# Editing a minibinder against a TfoX N-terminal domain-containing protein

The target is a TfoX N-terminal domain-containing protein: MPAPLPDYVTHSVELLSPLGAVRILRMFGGFGLYVDDVFMALVANEQLYLKADDTTRGRFEAAGCRPFVYEGGSKTVTMSYWTAPDDALESPALMLPWARLAFEAGLRARAAKTRTKRPPTRGKSSS

The starting binder is: SEAERRRNVNLIKKTLRLLEKKKKWTYKDKEVYALGKRLLKDENYEMMAYLAKKIKAHKKKLQ

Computed backbone of the complex, before any changes:
Amino acid sequence: MPAPLPDYVTHSVELLSPLGAVRILRMFGGFGLYVDDVFMALVANEQLYLKADDTTRGRFEAAGCRPFVYEGGSKTVTMSYWTAPDDALESPALMLPWARLAFEAGLRARAAKTRTKRPPTRGKSSS
Amino acid sequence: SEAERRRNVNLIKKTLRLLEKKKKWTYKDKEVYALGKRLLKDENYEMMAYLAKKIKAHKKKLQ
Repeated sequence: MPAPLPDYVTHSVELLSPLGAVRILRMFGGFGLYVDDVFMALVANEQLYLKADDTTRGRFEAAGCRPFVYEGGSKTVTMSYWTAPDDALESPALMLPWARLAFEAGLRARAAKTRTKRPPTRGKSSS
Repeated sequence: SEAERRRNVNLIKKTLRLLEKKKKWTYKDKEVYALGKRLLKDENYEMMAYLAKKIKAHKKKLQ
């Protein structure tokens, strides 16, 4: 049987649970989190990171949140997953506005990929 | 870059095909398979790059 989930993971699930059904996929040293089948968060280094995109990144930045960063050999890679403010970690109610932003970013990403599954055309248009 | 995306996708697909040929899976094998299959379906290239990095770090243990 797999090891029990660490408390910081079960707490993250609890924080996201008002959005919908949370599912966990384990990763090397981390966890991917889906809500209602939308990948919208990850847990790495004992921290919850929420999906952001160009629409929402400014909200996280203005609140002093930090992106997930990992070392890719000689290069540092910054991912589009961001911490929430510390007070949001205290309750699902305080987390909910941030979790909604992440869920919406996940939906936008899914919608963008649906468009790209159309028959091949000449390269993507910039907009 | 698109070349990086392609390399990461190919590494994940190859890893999943190798797992499909194994008779006995560890819990880590099950985790990698489930995550890899889902990321490919979602076309989540950012997370696939992260997974590919982790797979590369473990590849020498499979030899």

Every structure and outcome here comes from a predictive model, and none has been measured.

## Y27E/H58F

What happens with Y27E in binder helix 2 and H58F in helix 3? By the model, binding is about as likely as before, so the start remains the parent sequence. E27 trades tyrosine's packing against target M1 and P2 for a hydrogen bond to the M1 backbone. F58, like histidine, rests on target F28.

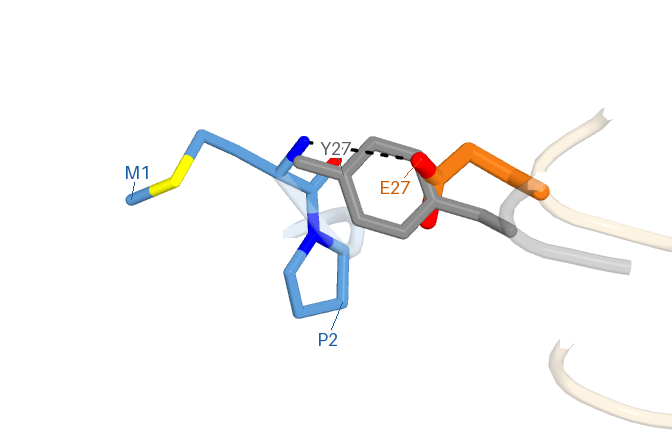
Y27E beside target M1 and P2, with the old side chain gray, the new one orange and target residues blue. The close-ups each come from a single predicted structure, whose polar contacts are dashed; the description keeps to bonds found in a majority of the models.

## K54R/H58Y

How does helix 3 take K54R/H58Y? The model finds this variant more likely to bind, and it becomes the parent sequence. Both positions still touch target F28, binder I55 joins them, and binder M47 reaches target M79. The larger side chains may enclose the F28 ring better, though neither edit is tested alone.

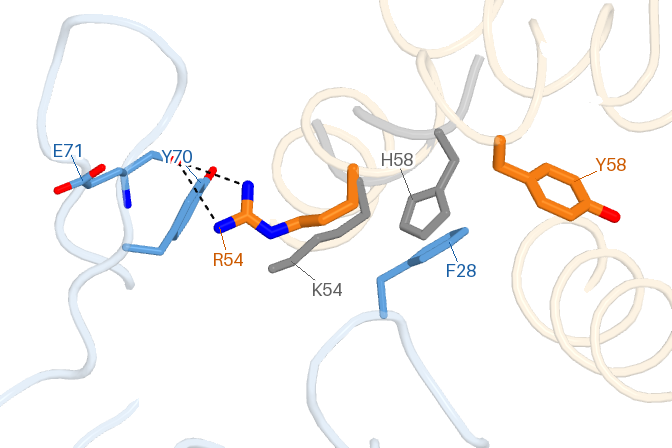
K54R/H58Y with target F28, Y70 and E71.

## Y27D/A49G

What comes of shrinking two side chains with Y27D/A49G? Predicted binding becomes more likely, and both edits are kept. D27 hydrogen-bonds to the backbone of target M1, where tyrosine only packed against M1 and P2. Binder position 49 still just grazes target Y70, and binder E31 loses a salt bridge to target R26. An acid may suit the target's amino terminus, although Y27E/H58F brought no gain.

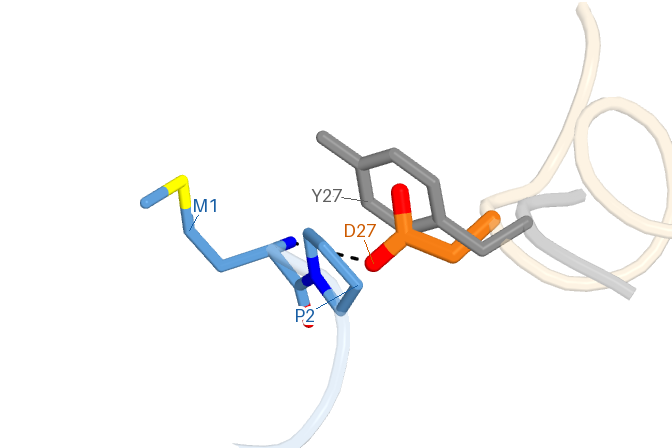
Y27D with target M1 and P2.

## E2K/R38D/K59Y

Do the charge changes in E2K/R38D/K59Y matter? This variant is more likely to bind, by the model, and is the new parent sequence. In helix 2, R38 paired with target D37; D38 pairs with target R23 instead, still touching target L25 and Y34. Binder positions 2 and 59 make no lasting contact, so the new salt bridge is a plausible but unproven cause.

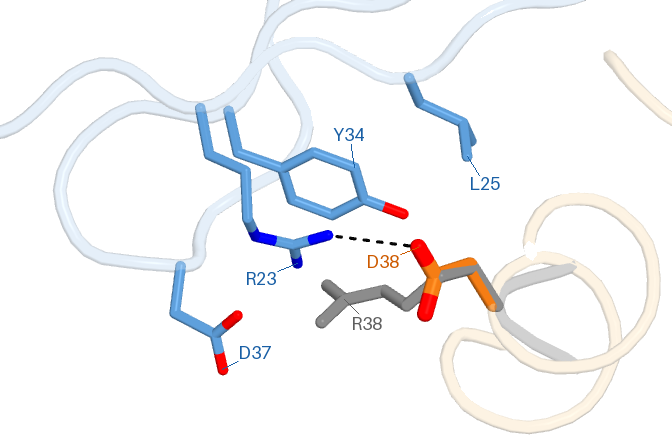
R38D with target R23, L25, Y34 and D37.

## E43K/Y58D

What about E43K, in the loop before helix 3, together with Y58D? The model makes binding far less likely, and the parent sequence stands. K43 still touches target K113 but loses the salt bridge to target K117, while D58 stays against target F28. A positive charge near lysines and an acid against a nonpolar ring could both be costly.

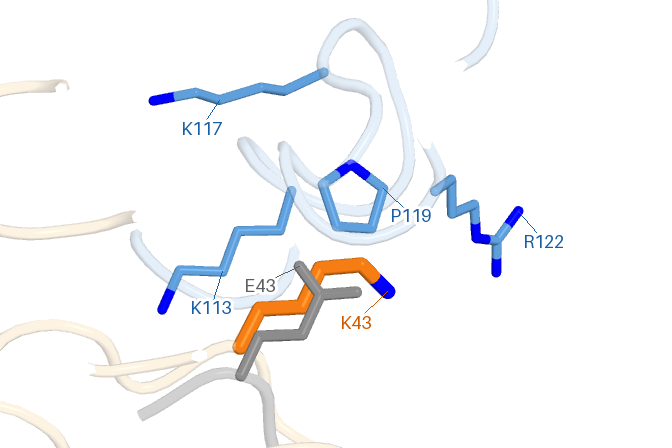
E43K with target K113, K117, P119 and R122.

## E31F/K41F/E43A

Can nonpolar residues replace three charges in E31F/K41F/E43A? The variant is predicted to be much less likely to bind and is dropped. F31 spreads over target R26, M27 and F28 but lacks glutamate's hydrogen bond to the F28 backbone. A43 cannot pair with target K117, and F41 finds no stable partner. The binder also shifts position, making blame hard to assign.

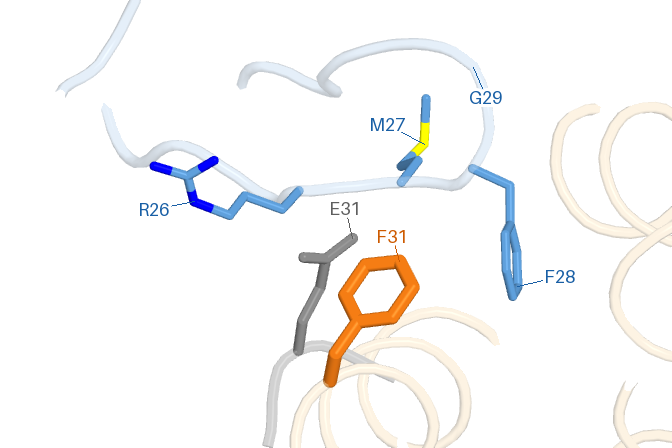
E31F with target R26, M27, F28 and G29.

## E31D/L35Y

How does E31D/L35Y fare in helix 2? Binding is less likely in the model, so neither edit is kept. D31 still touches target R26 but loses the hydrogen bond to the target's F28 backbone, perhaps because aspartate is shorter. Y35 covers target L25, M27 and F28, just as leucine does.

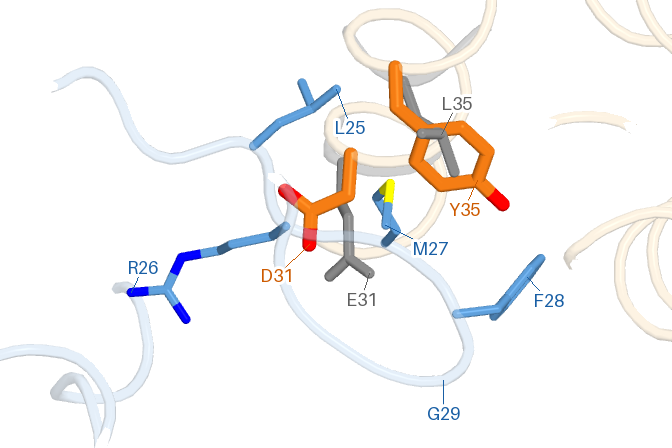
E31D/L35Y with target L25, R26, M27, F28 and G29.

## V32N/E46M/R54I

What follows from V32N/E46M/R54I, spread over helices 2 and 3? The model rates binding far less likely, and the variant is set aside. It cannot be placed reliably on the target, so its contacts are unknown. In the parent sequence, V32 and R54 touch target F28, and E46 makes hydrogen bonds to target S80 that methionine is unlikely to replace.

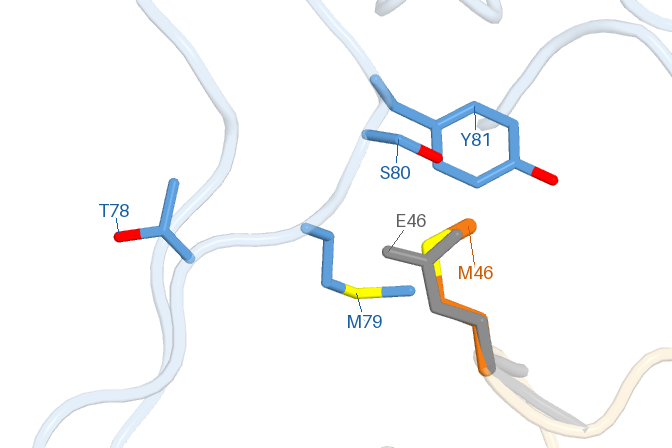
E46M laid onto the parent sequence's pose, with target T78, M79, S80 and Y81.

## D42F/E43Q/R54Y

Where do two new rings and an amide, D42F/E43Q/R54Y, leave the design? It is much less likely to bind, by the model, and the edits are discarded. F42 touches target R23, Y34 and D37 but loses the hydrogen bonds to target Y34 and K113. Q43 drifts out of contact, while Y54 stays on target F28. Disrupted polar anchoring at the end of helix 2 may explain the drop.

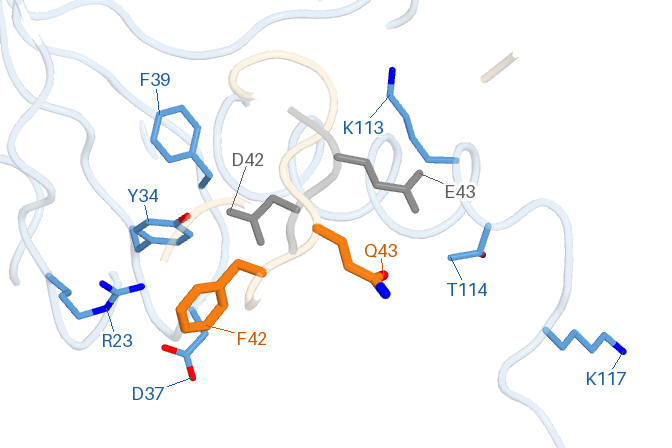
D42F/E43Q with target R23, Y34, D37, F39, K113, T114 and K117.

## A34L/L51F

What does extra hydrophobic bulk do in A34L/L51F? Modelled binding becomes far less likely, leaving the parent sequence in place. Binder L34, like alanine, only brushes target L25. In helix 3, L51 touched target M27, whereas F51 has no consistent contact, suggesting that the ring fits poorly.

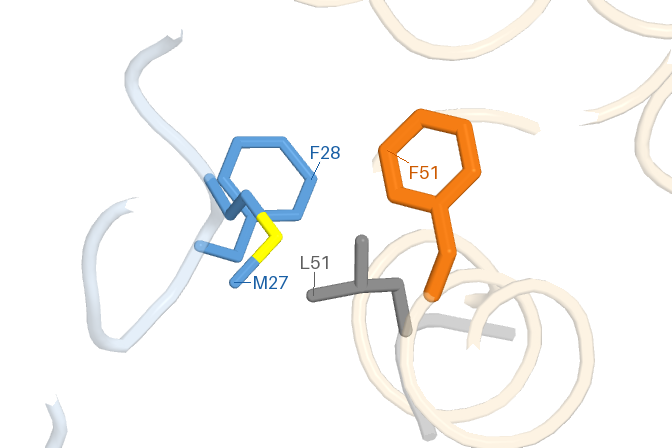
L51F with target M27 and F28.

## E43Q/R54K

Does the conservative pair E43Q/R54K make a difference? The model sees about the same chance of binding, and the parent sequence stays. Q43 loses the salt bridge to target K117 but keeps its backbone hydrogen bond to target K113. K54 remains on target F28 and adds a hydrogen bond to its backbone. Either the salt bridge matters little or the edits offset each other.

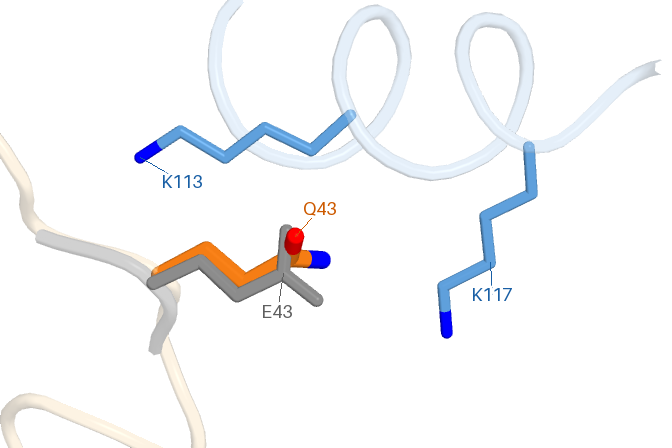
E43Q with target K113 and K117.

## N44Y/I55L

What if the loop takes N44Y while helix 3 takes I55L? This variant is less likely to bind, by the model, and is not kept. Y44 presses against target Y34 and F39, where asparagine made only glancing contacts, and L55 stays on target F28. Binder D38 and D42 both lose hold of target Y34, so the new ring may displace useful neighbors.

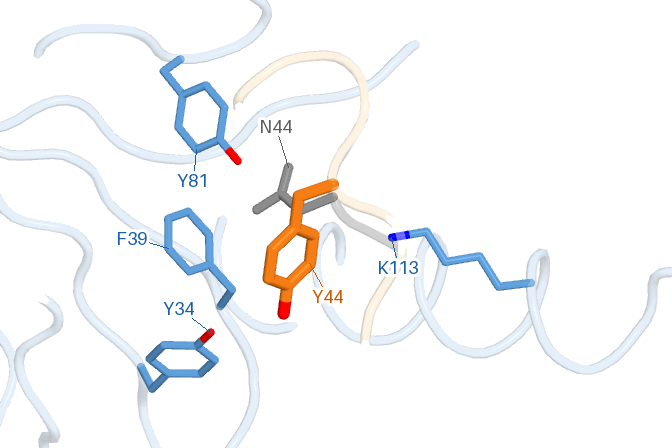
N44Y with target Y34, F39, Y81 and K113.

## K28V/D42L/E46S

How does the binder respond to losing three charges in K28V/D42L/E46S? Its predicted chance of binding falls sharply, and the edits are dropped. No dependable pose emerges. In the parent sequence, K28 touches target F28, while D42 and E46 hydrogen-bond to target Y34 and S80. Leucine's side chain cannot make such bonds, and serine may be too short.

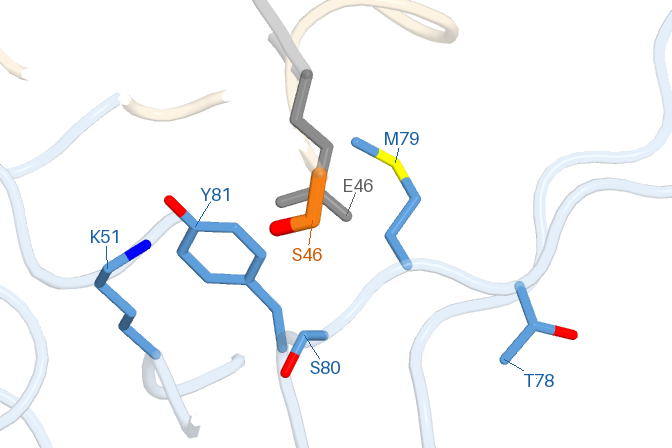
E46S with target K51, T78, M79, S80 and Y81.

## K30R/E43Q

What does E43Q do alongside K30R in helix 2? Binding is about equally likely in the model, so the parent sequence is unchanged. Binder position 30 stays off the interface, and Q43 again holds target K113 while losing target K117. With no new contact to compensate, that salt bridge looks dispensable.

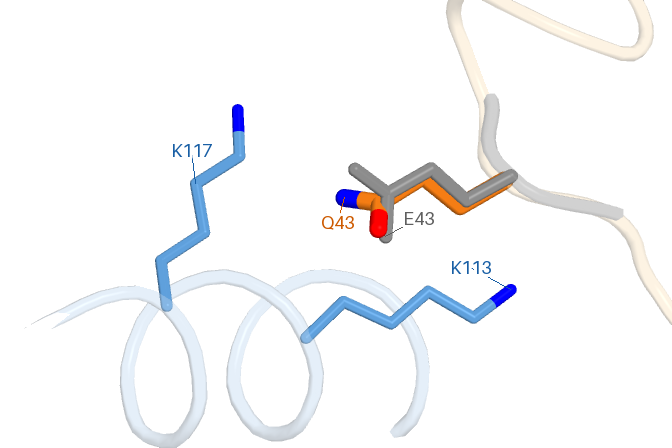
E43Q beside target K113 and K117.

## G49A/R54K

What happens when G49A/R54K restores two starting residues? The model finds little difference, and the parent sequence keeps G49 and R54. A49, like glycine, hardly meets target Y70, and K54 again adds a hydrogen bond to the target's F28 backbone. This hints that Y27D and H58Y mattered more in their respective pairs.

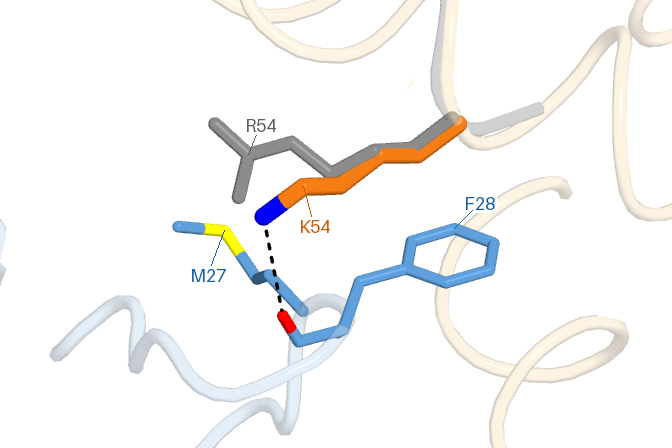
R54K with target M27 and F28.

## L35F/I55E

How do a ring and an acid, L35F/I55E, compare with two aliphatic residues? By the model, the variant is far less likely to bind, and it is rejected. F35 still touches target L25, M27 and F28, and E55 still meets F28, but binder D27 loses target M1 and P2. The local contacts do not explain the drop, though crowding or a partly buried charge might.

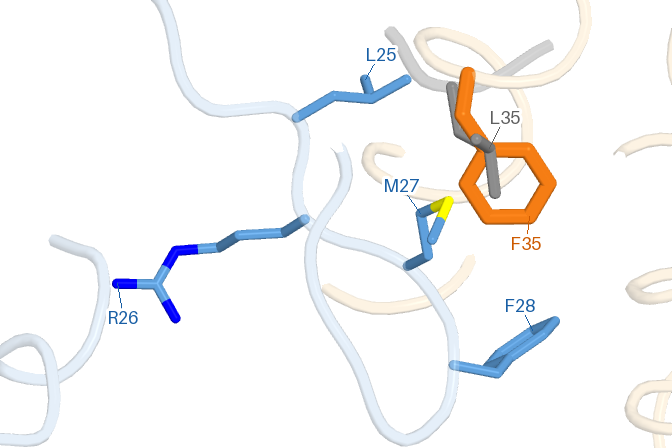
L35F with target L25, R26, M27 and F28.

## D38R/L51H/R54K

What results when two starting residues return beside a histidine in D38R/L51H/R54K? Binding is computed to be less likely, so the parent sequence holds. R38 swaps the salt bridge with target R23 for one with target D37. H51 sets a polar ring against target M27 and F28, and K54 stays on F28. The result fits a preference for D38, but H51 could also be responsible.

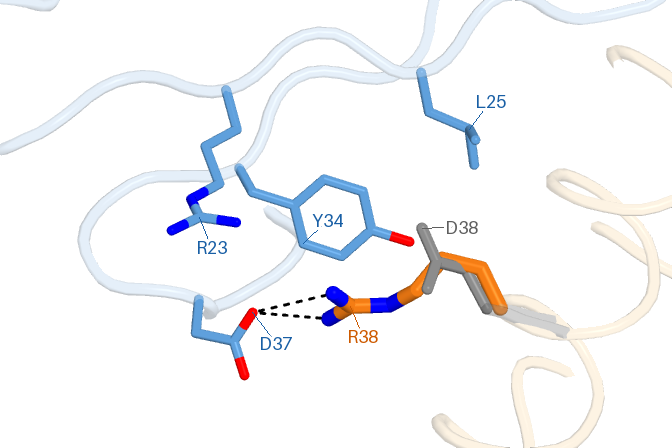
D38R with target R23, L25, Y34 and D37.

## E46Y/G49V

What do the larger side chains of E46Y/G49V bring to helix 3? The model considers binding much less likely, and neither edit is carried forward. Y46 loses glutamate's hydrogen bonds to target S80 and only skims target M79, while V49 remains marginal against target Y70. Losing the S80 anchor seems the likelier cause.

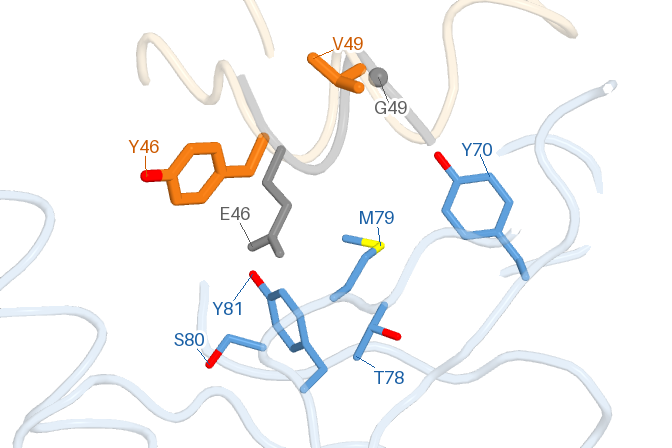
E46Y/G49V with target Y70, T78, M79, S80 and Y81.

## D27N/L35I/D42E

Are close relatives interchangeable in helix 2, as in D27N/L35I/D42E? The variant is less likely to bind, by the model, and is not adopted. N27 keeps the hydrogen bond to target M1 but loses its packing, and I35 adds contact with target R26. E42 leaves target Y34 for a salt bridge with target K113, while binder E43 loses its backbone bond to that lysine. Side-chain reach may matter as much as charge here.

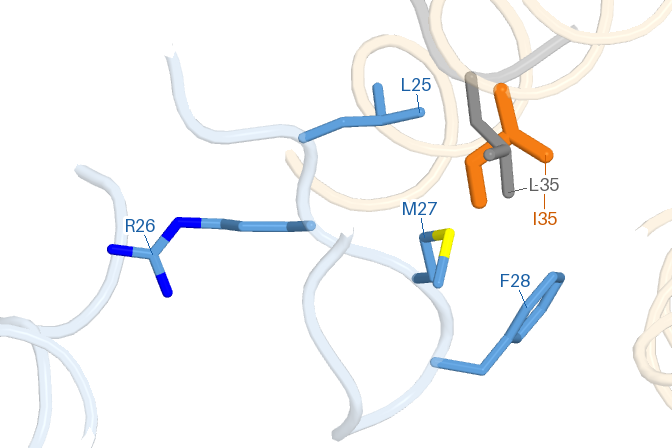
L35I with target L25, R26, M27 and F28.

## E2K/Y27D/R38D/A49G/K54R/H58Y/K59Y

The best design combines K54R/H58Y, Y27D/A49G and E2K/R38D/K59Y. By the model, it is far more likely to bind than the start, and its interface is confidently predicted.

Its sequence is: SKAERRRNVNLIKKTLRLLEKKKKWTDKDKEVYALGKDLLKDENYEMMGYLAKRIKAYYKKLQ

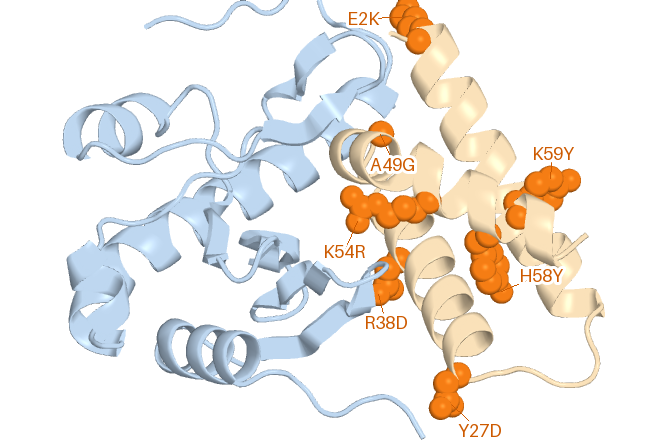
The whole final complex, with the target pale blue, the binder pale orange and side chains that differ from the start as orange spheres.

What does this target want from a binder? The predictions favor a nonpolar surface around target L25, M27 and F28, built from binder V32, L35, L51, I55 and Y58, with arginine or lysine at 54. Binder M47 and Y50, never edited, extend the packing toward target F39, F68, Y70, M79 and Y81.

Around that core, they favor well-placed acids on the binder: D27 at target M1, E31 at the target's F28 backbone, D38 at target R23, D42 at target Y34 and E46 at target S80. Binder position 43 accepts glutamate or glutamine, with its backbone holding target K113.

The predictions argue against replacing binder D42 or E46, putting rings at 35, 44 or 51, or placing acids at 55 or 58. Because every variant combines edits, these preferences for single positions remain inferences.